The target is a DUF1330 domain-containing protein from Bacteria, and the binder is a nanobody; residues are numbered sequentially along each chain.

Target sequence: MKKSNDKKGYWVAKANVNSPEKQQNYGKLAEAVLEKFKGKFLIRGGRQVTKEGEEYMRNVVVEFPSYKDAVDAYESKEYQDALKVLDGGAERLYAVVEGY

Starting nanobody: QVQLQESGGGLVQAGGSLRLSCAASGSTFEILIMGWYRQAPGKEREFVAAISDSGITRYADSVKGRFTISRDNAKNTVYLQMNSLKPEDTAVYYCAVDLLGSYTLAYWGQGTQVTVSS

Nobody measured binding here: the structures and the effects of every mutation were computed by a structure prediction model.

### Mutant 1: S102A

The first mutation was S102A, in CDR3 of the nanobody. Predicted binding was unchanged, and the starting design remained the parent. Ser102 had no steady contact with the target, and Ala102 had none either. Removing a small hydroxyl group that touched nothing probably cost nothing, which suggests that this part of the loop contributes little directly.

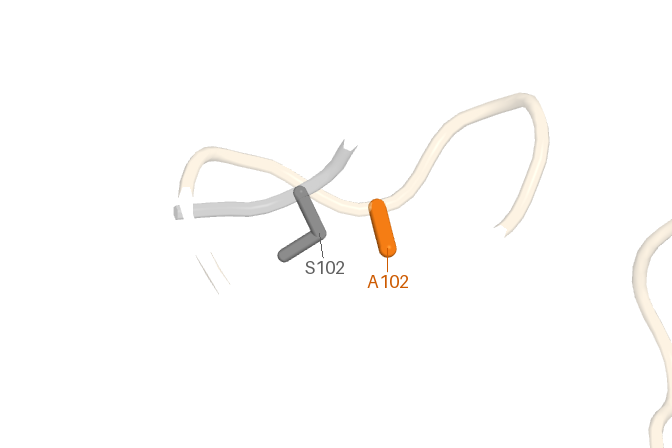
Close-up of S102A, with the old side chain gray and the new one orange; target residues, blue in these close-ups, are all too far away to be drawn. Throughout, dashed lines are the polar contacts of just the one model drawn; some don't hold up in repeat predictions, and the text doesn't count them.

### Mutant 2: Y103D

Next came Y103D, one position along in CDR3. The mutant ranked about level with the parent, which was kept. The binder's Tyr103 had packed against the target's Arg44. Asp103 instead formed salt bridges with the target's Arg44 and Arg58, but it also sat close to the target's Glu31, which carries the same negative charge. The likely reading is a trade: attraction to two arginines, offset by repulsion from Glu31 and the loss of the aromatic ring.

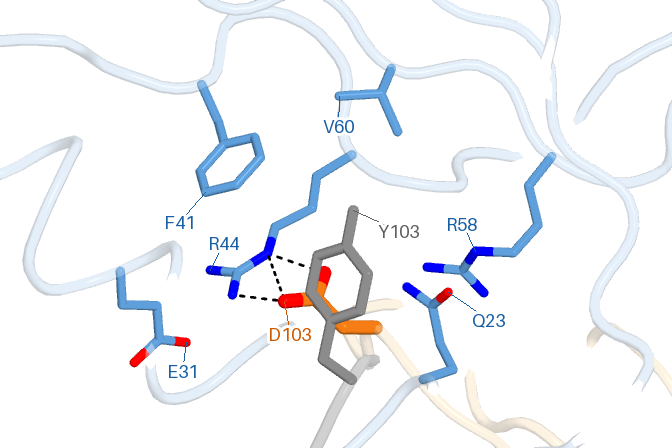
Close-up of Y103D with target residues Gln23, Glu31, Phe41, Arg44, Arg58 and Val60.

### Mutant 3: D53M and R58Y

This mutant combined D53M and R58Y, both in CDR2. It was predicted to bind far more weakly, so the parent stayed. In the parent, Asp53 formed a salt bridge with the target's Arg47, while the binder's Arg58 packed on Asn16 and Met57 and hydrogen bonded to Asn18. The model could not place the mutant reliably, so its new contacts cannot be read. Methionine cannot replace aspartate's charge, which may have hurt, but the pair does not show which mutation did the damage.

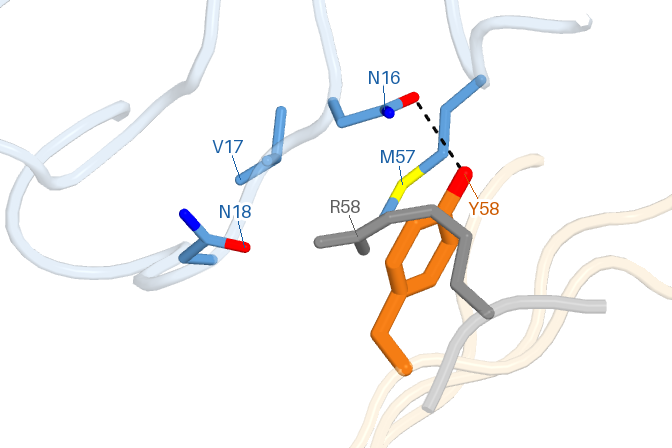
Close-up of R58Y, one of the two mutations, with target residues Asn16, Val17, Asn18 and Met57.

### Mutant 4: I56P and R58S

I56P and R58S were then made together, again in CDR2. The result ranked far lower than the parent, which was retained. Ile56 had packed on the target's Glu55, and the binder's Arg58 had its contacts with Asn16, Asn18 and Met57. Once more the prediction offered no dependable arrangement of the complex. Serine is much shorter than arginine and uncharged, so it probably could not cover the same ground. Proline also restricts the backbone, however, and the two effects cannot be separated.

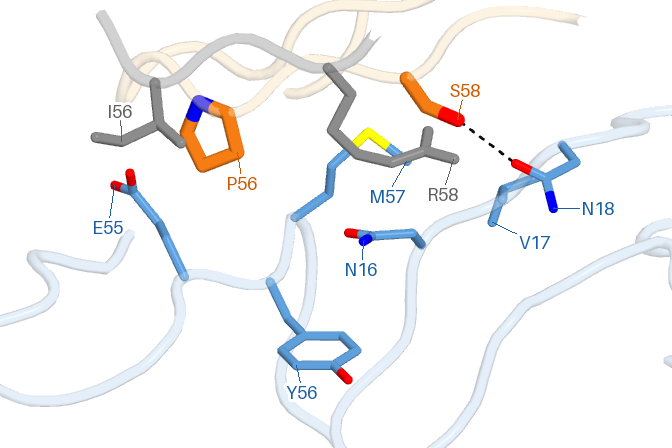
Close-up of R58S and I56P with target residues Asn16, Val17, Asn18, Glu55, Tyr56 and Met57.

### Mutant 5: R58I

R58I changed the same CDR2 arginine alone. Predicted binding was reduced, and the parent was unchanged. Here the loss belongs to a single mutation. Arg58 had combined packing on Asn16 and Met57 with a hydrogen bond to Asn18. The model was not confident where the isoleucine version would sit. Isoleucine can pack against a methionine, but its side chain cannot hydrogen bond, which plausibly makes it a poor partner for the two asparagines.

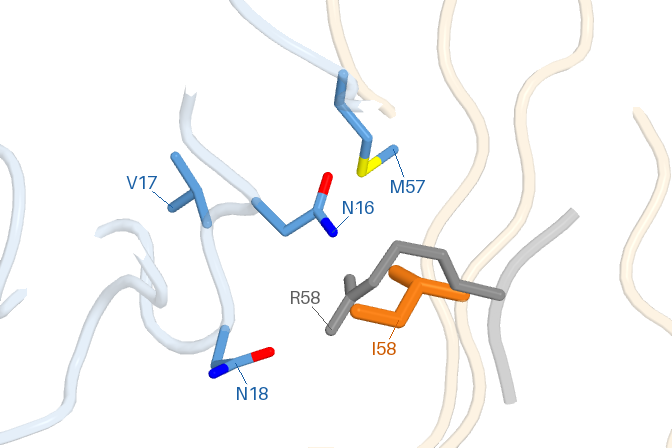
Close-up of R58I with target residues Asn16, Val17, Asn18 and Met57.

### Mutant 6: I33L and L100I

I33L in CDR1 was paired with L100I in CDR3. The pair was expected to be a weaker binder, and the parent was kept. Leu33 still packed on the target's Met57 and added Val17, while residue 100 went from a marginal touch on Gly46 to marginal touches on Gly45 and Arg47. Elsewhere, the binder's Arg58 gained a salt bridge with Glu91, but Leu32 lost its packing on Arg47, Asp53 its salt bridge with Arg47, and Arg45 its salt bridge with Glu21. Both mutations swap nonpolar side chains of equal size, so a change of shape may have shifted the fit; neither can be singled out.

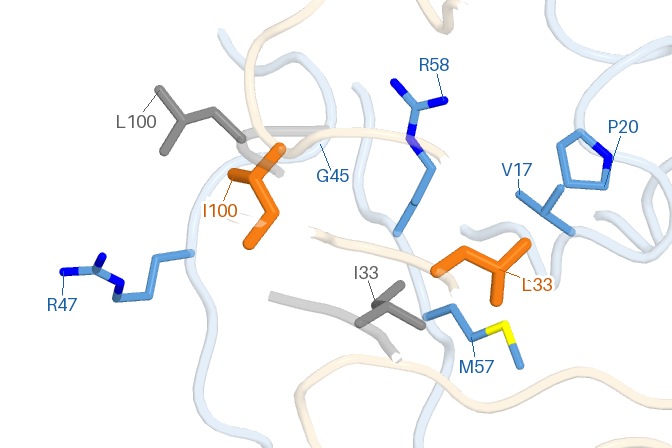
Close-up of I33L and L100I with target residues Val17, Pro20, Gly45, Arg47, Met57 and Arg58.

### Mutant 7: L32N

L32N, in CDR1, replaced a nonpolar side chain with a polar one. The mutant ranked about the same, and the parent carried on. Leu32 had packed on the target's Arg47, whereas Asn32 made only slight contact with Gly45. Two salt bridges also disappeared, Glu30 with Arg47 and the binder's Arg45 with Glu21. In partial exchange, Leu100 moved onto Arg47. That replacement packing may have helped to offset the losses.

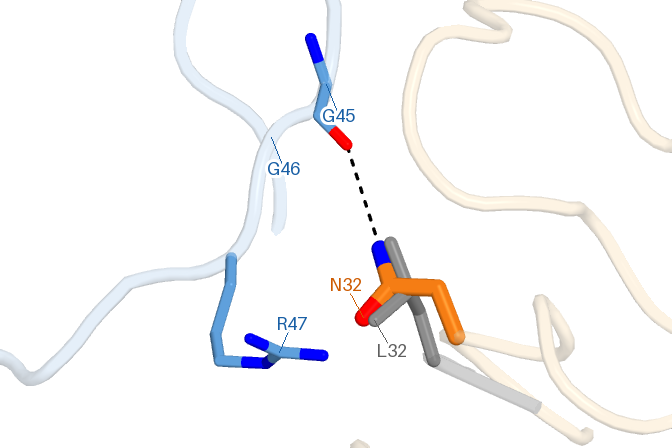
Close-up of L32N with target residues Gly45, Gly46 and Arg47.

### Mutant 8: Y103M

Y103M returned to the CDR3 position that had earlier been tried as aspartate. Predicted binding did not change, so the parent still stood. Tyr103 had packed on the target's Arg44; Met103 packed there too, and on Gly45, Arg58 and Val60, while its backbone hydrogen bonded to the target's Arg58. Leu100 also picked up packing on Gly46 and Arg47. Methionine is large and mostly nonpolar, so it could plausibly stand in for tyrosine's packing. Why the additional contacts brought no predicted gain is not clear.

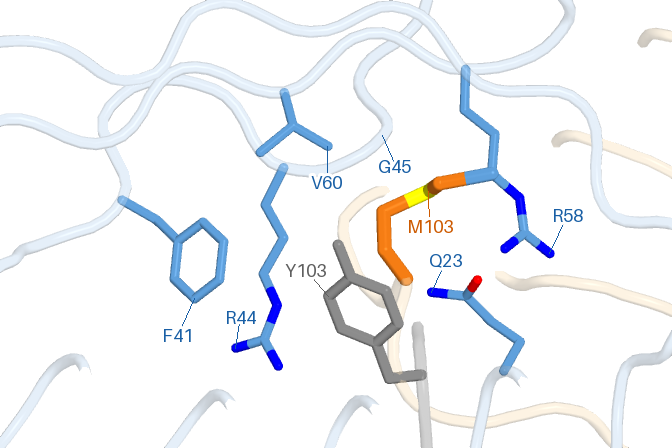
Close-up of Y103M with target residues Gln23, Phe41, Arg44, Gly45, Arg58 and Val60.

### Mutant 9: G101D

G101D put a negatively charged side chain into CDR3. It ranked level with the parent, which was not replaced. Gly101 had no steady contact with the target, and Asp101 managed only a light touch on Gly46. Leu100, next to it, gained packing on Gly46. The target's Gly46 has no side chain and no charge to pair with aspartate, which may be why the new group added nothing.

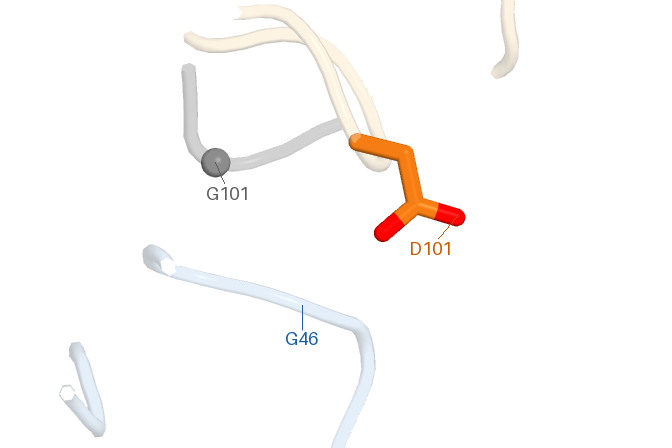
Close-up of G101D, the old binder laid onto the new pose, with target residue Gly46.

### Mutant 10: E30R and D98Y

E30R in CDR1 and D98Y in CDR3 were made together. This mutant ranked worse, leaving the parent in place. Glu30 had formed a salt bridge with the target's Arg47, and Asp98 had lain at the edge of the target's Arg58. No trustworthy pose emerged for the mutant. Both mutations removed a negative charge near a target arginine, and E30R set a positive charge there instead. Repulsion is a reasonable suspect, though the share of each mutation is unknown.

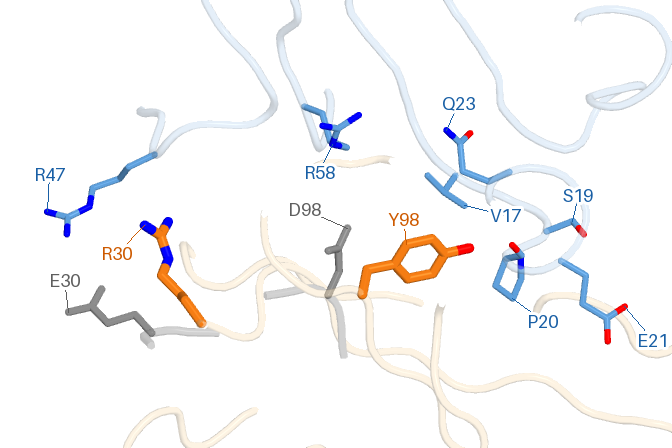
Close-up of D98Y and E30R with target residues Val17, Ser19, Pro20, Glu21, Gln23, Arg47 and Arg58.

### Mutant 11: T104Y and A106T

T104Y and A106T were introduced together in CDR3. The double mutant was predicted to bind more tightly and became the new parent. Thr104 had offered only a backbone hydrogen bond to Gln24. Tyr104 packed on the target's Gln24, Gly27, Glu31 and Arg44, and its side chain hydrogen bonded to Glu31 and to the backbone of Gly27. Residue 106 went from barely reaching Pro20 to packing on it. Ala50 gained packing on Met57 and Leu100 on Gly46, while the binder's Arg45 lost its salt bridge with Glu21. Tyrosine's large ring and hydroxyl group probably suit this mixed surface, but the gain belongs to the pair.

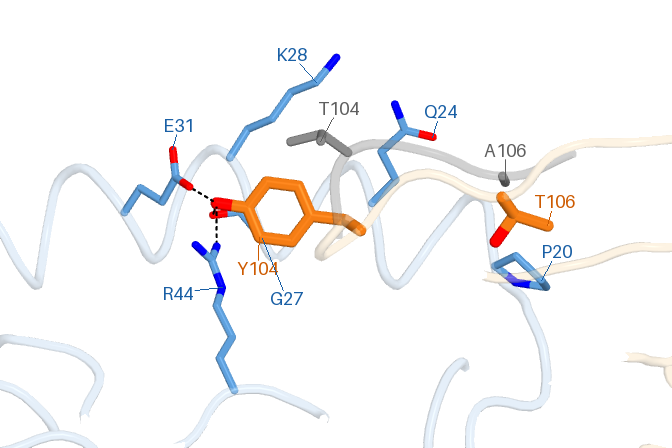
Close-up of T104Y and A106T with target residues Pro20, Gln24, Gly27, Lys28, Glu31 and Arg44.

### Mutant 12: S102A

S102A was tried again, now beside Tyr104 and Thr106. Predicted binding was once more unchanged, and the new parent remained. Neither serine nor alanine had a steady contact with the target. The simplest inference is the same as before: a small side chain that touches nothing can lose its hydroxyl group without consequence.

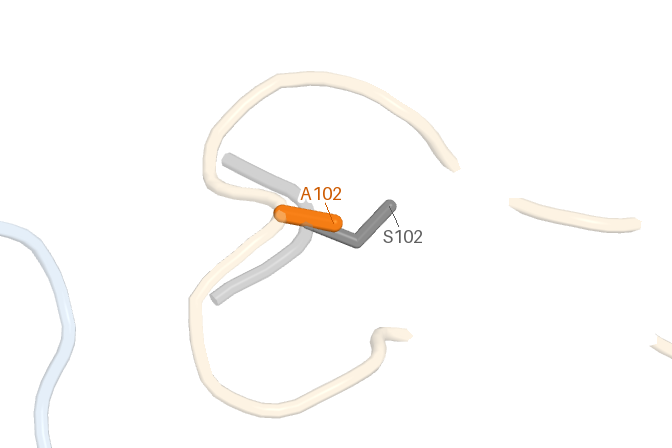
Close-up of S102A in the new parent; no target residue is close enough to be drawn.

### Mutant 13: Y104V

Y104V changed the CDR3 tyrosine alone. The mutant ranked lower, and the parent kept Tyr104. Val104 had no steady contact with the target, so the packing on Gln24, Gly27, Glu31 and Arg44 was gone, along with the side-chain hydrogen bonds to Glu31 and the Gly27 backbone. Ala50 and Ile56 also stopped packing on Met57. Valine is smaller and cannot hydrogen bond through its side chain, which probably explains much of the loss. With Thr106 still present, this result supports a real role for Tyr104.

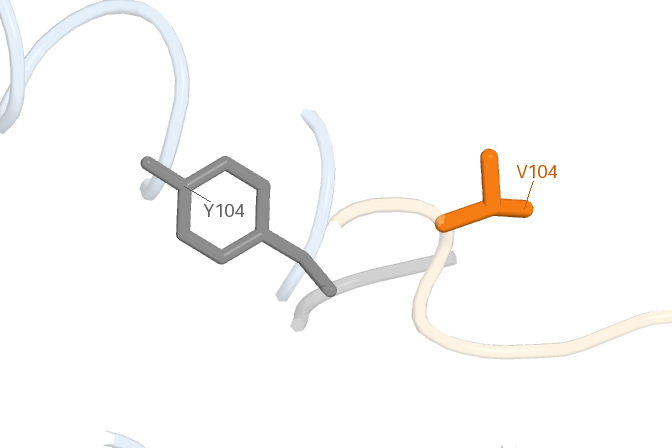
Close-up of Y104V, the old binder laid onto the new pose; no target residue is close enough to be drawn.

### Mutant 14: D53S

D53S tested the CDR2 aspartate by itself. Predicted binding held steady, and the parent was retained. In this parent, Asp53 packed on the target's Arg47; Ser53 had no steady contact, and Ile56 lost its packing on Met57. An acid opposite an arginine is sensible chemistry, yet the loss made no predicted difference. Glu30 also lies near Arg47 and may make Asp53 partly redundant.

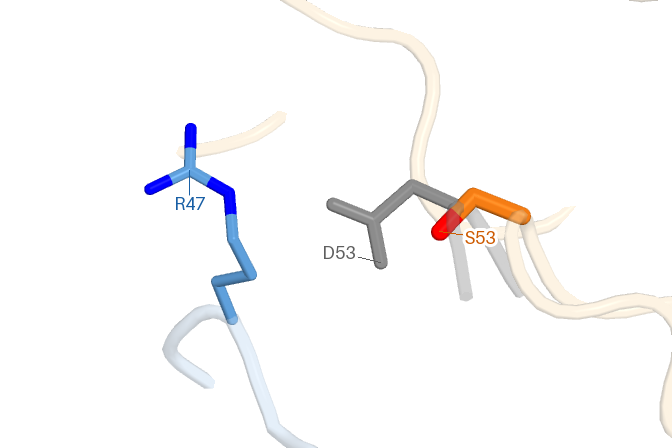
Close-up of D53S with target residue Arg47.

### Mutant 15: L32A and S54L

L32A in CDR1 was combined with S54L in CDR2. The combination was expected to be a weaker binder, so the parent did not change. Leu32 had packed on Arg47, but Ala32 reached nothing steadily. Leu54 only brushed Arg47, Gln48 and Val49, where Ser54 had brushed Gln48. The binder's Arg45 regained its salt bridge with Glu21, and Tyr103 gained packing on the target's Arg58 and a hydrogen bond to Gln23. Against that, Ile56 lost Met57 and Tyr104 lost its packing on Gln24. Alanine's small size may have left a gap, but the two mutations cannot be told apart.

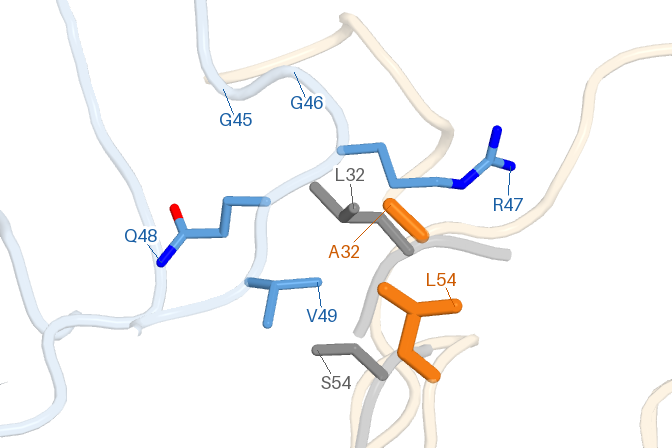
Close-up of S54L and L32A with target residues Gly45, Gly46, Arg47, Gln48 and Val49.

### Mutant 16: L105E

L105E placed an acid in CDR3, beside Tyr104. Predicted binding improved, and the mutant became the parent. Leu105 had made only a fringe contact with the target's Gln24, and Glu105 made no steady contact at all. The changes lay elsewhere: Leu32 packed on Gly45, the binder's Arg45 formed a salt bridge with Glu21, and the backbone of Gly101 hydrogen bonded to Arg44. Little was lost at position 105 itself, but its own contacts do not explain the gain.

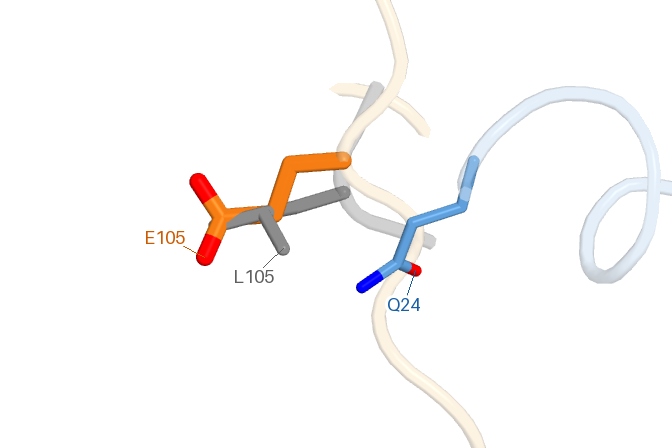
Close-up of L105E with target residue Gln24.

### Mutant 17: I56G

I56G removed a whole side chain from CDR2. The mutant ranked higher than its parent and replaced it. Ile56 had packed on Gln48, Glu55 and Met57; Gly56 only grazed Glu55 and Met57. The binder's Arg58 gained a hydrogen bond to Asn16, and Leu32 packed on Arg47 rather than Gly45. The Arg45 salt bridge with Glu21 and the Gly101 backbone hydrogen bond to Arg44 were lost. Less bulk at position 56 may have let nearby Arg58 settle better, though that is only an inference.

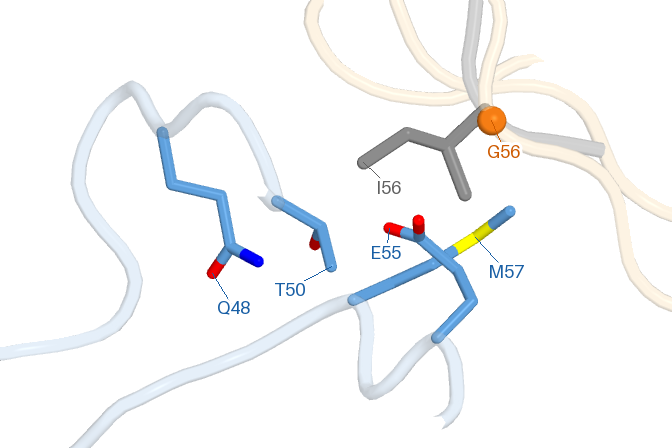
Close-up of I56G with target residues Gln48, Thr50, Glu55 and Met57.

### The best design

The last mutant was the best overall. It carried T104Y, A106T, L105E and I56G, and ranked far better than the starting design, with a confidently predicted interface.

Final nanobody: QVQLQESGGGLVQAGGSLRLSCAASGSTFEILIMGWYRQAPGKEREFVAAISDSGGTRYADSVKGRFTISRDNAKNTVYLQMNSLKPEDTAVYYCAVDLLGSYYETYWGQGTQVTVSS

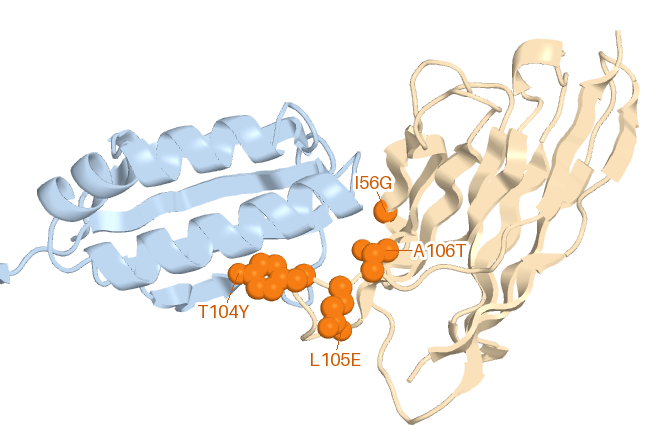
The whole final complex, with the target pale blue, the binder pale orange, and the side chains that differ from the start as orange spheres.

### What this target wants from a binder

The predictions favor arginine at binder position 58, where it packs on Asn16 and Met57 and hydrogen bonds to both asparagines. Isoleucine ranked worse there on its own, and tyrosine and serine fared badly in combinations. Position 104 favors tyrosine, which is large, aromatic and able to hydrogen bond, lying across Gly27, Glu31 and Arg44; valine lost that contact. Threonine at 106 packs on Pro20, but its separate value was never tested.

Around the target's Arg47, negative charge is the sensible choice. Glu30 and Asp53 both pair with it in the final model, although Asp53 could become serine without a predicted penalty. Positive charge at position 30 is best avoided, with the caution that E30R was tested only alongside D98Y. A nonpolar residue at 33 suits Met57, and isoleucine is the safer choice, since leucine was tried only in a losing pair. Leucine at 32 is useful but not strictly required: asparagine was tolerated, while alanine ranked worse together with S54L.

Position 103 accepted tyrosine, aspartate or methionine, and positions 101 and 102 also tolerated change. Glycine at 56 and glutamate at 105 were favored even though they touch the target little or not at all. More contact at a single position is therefore not always better; what the predictions favor is a binder that keeps Arg58 and Tyr104 well placed.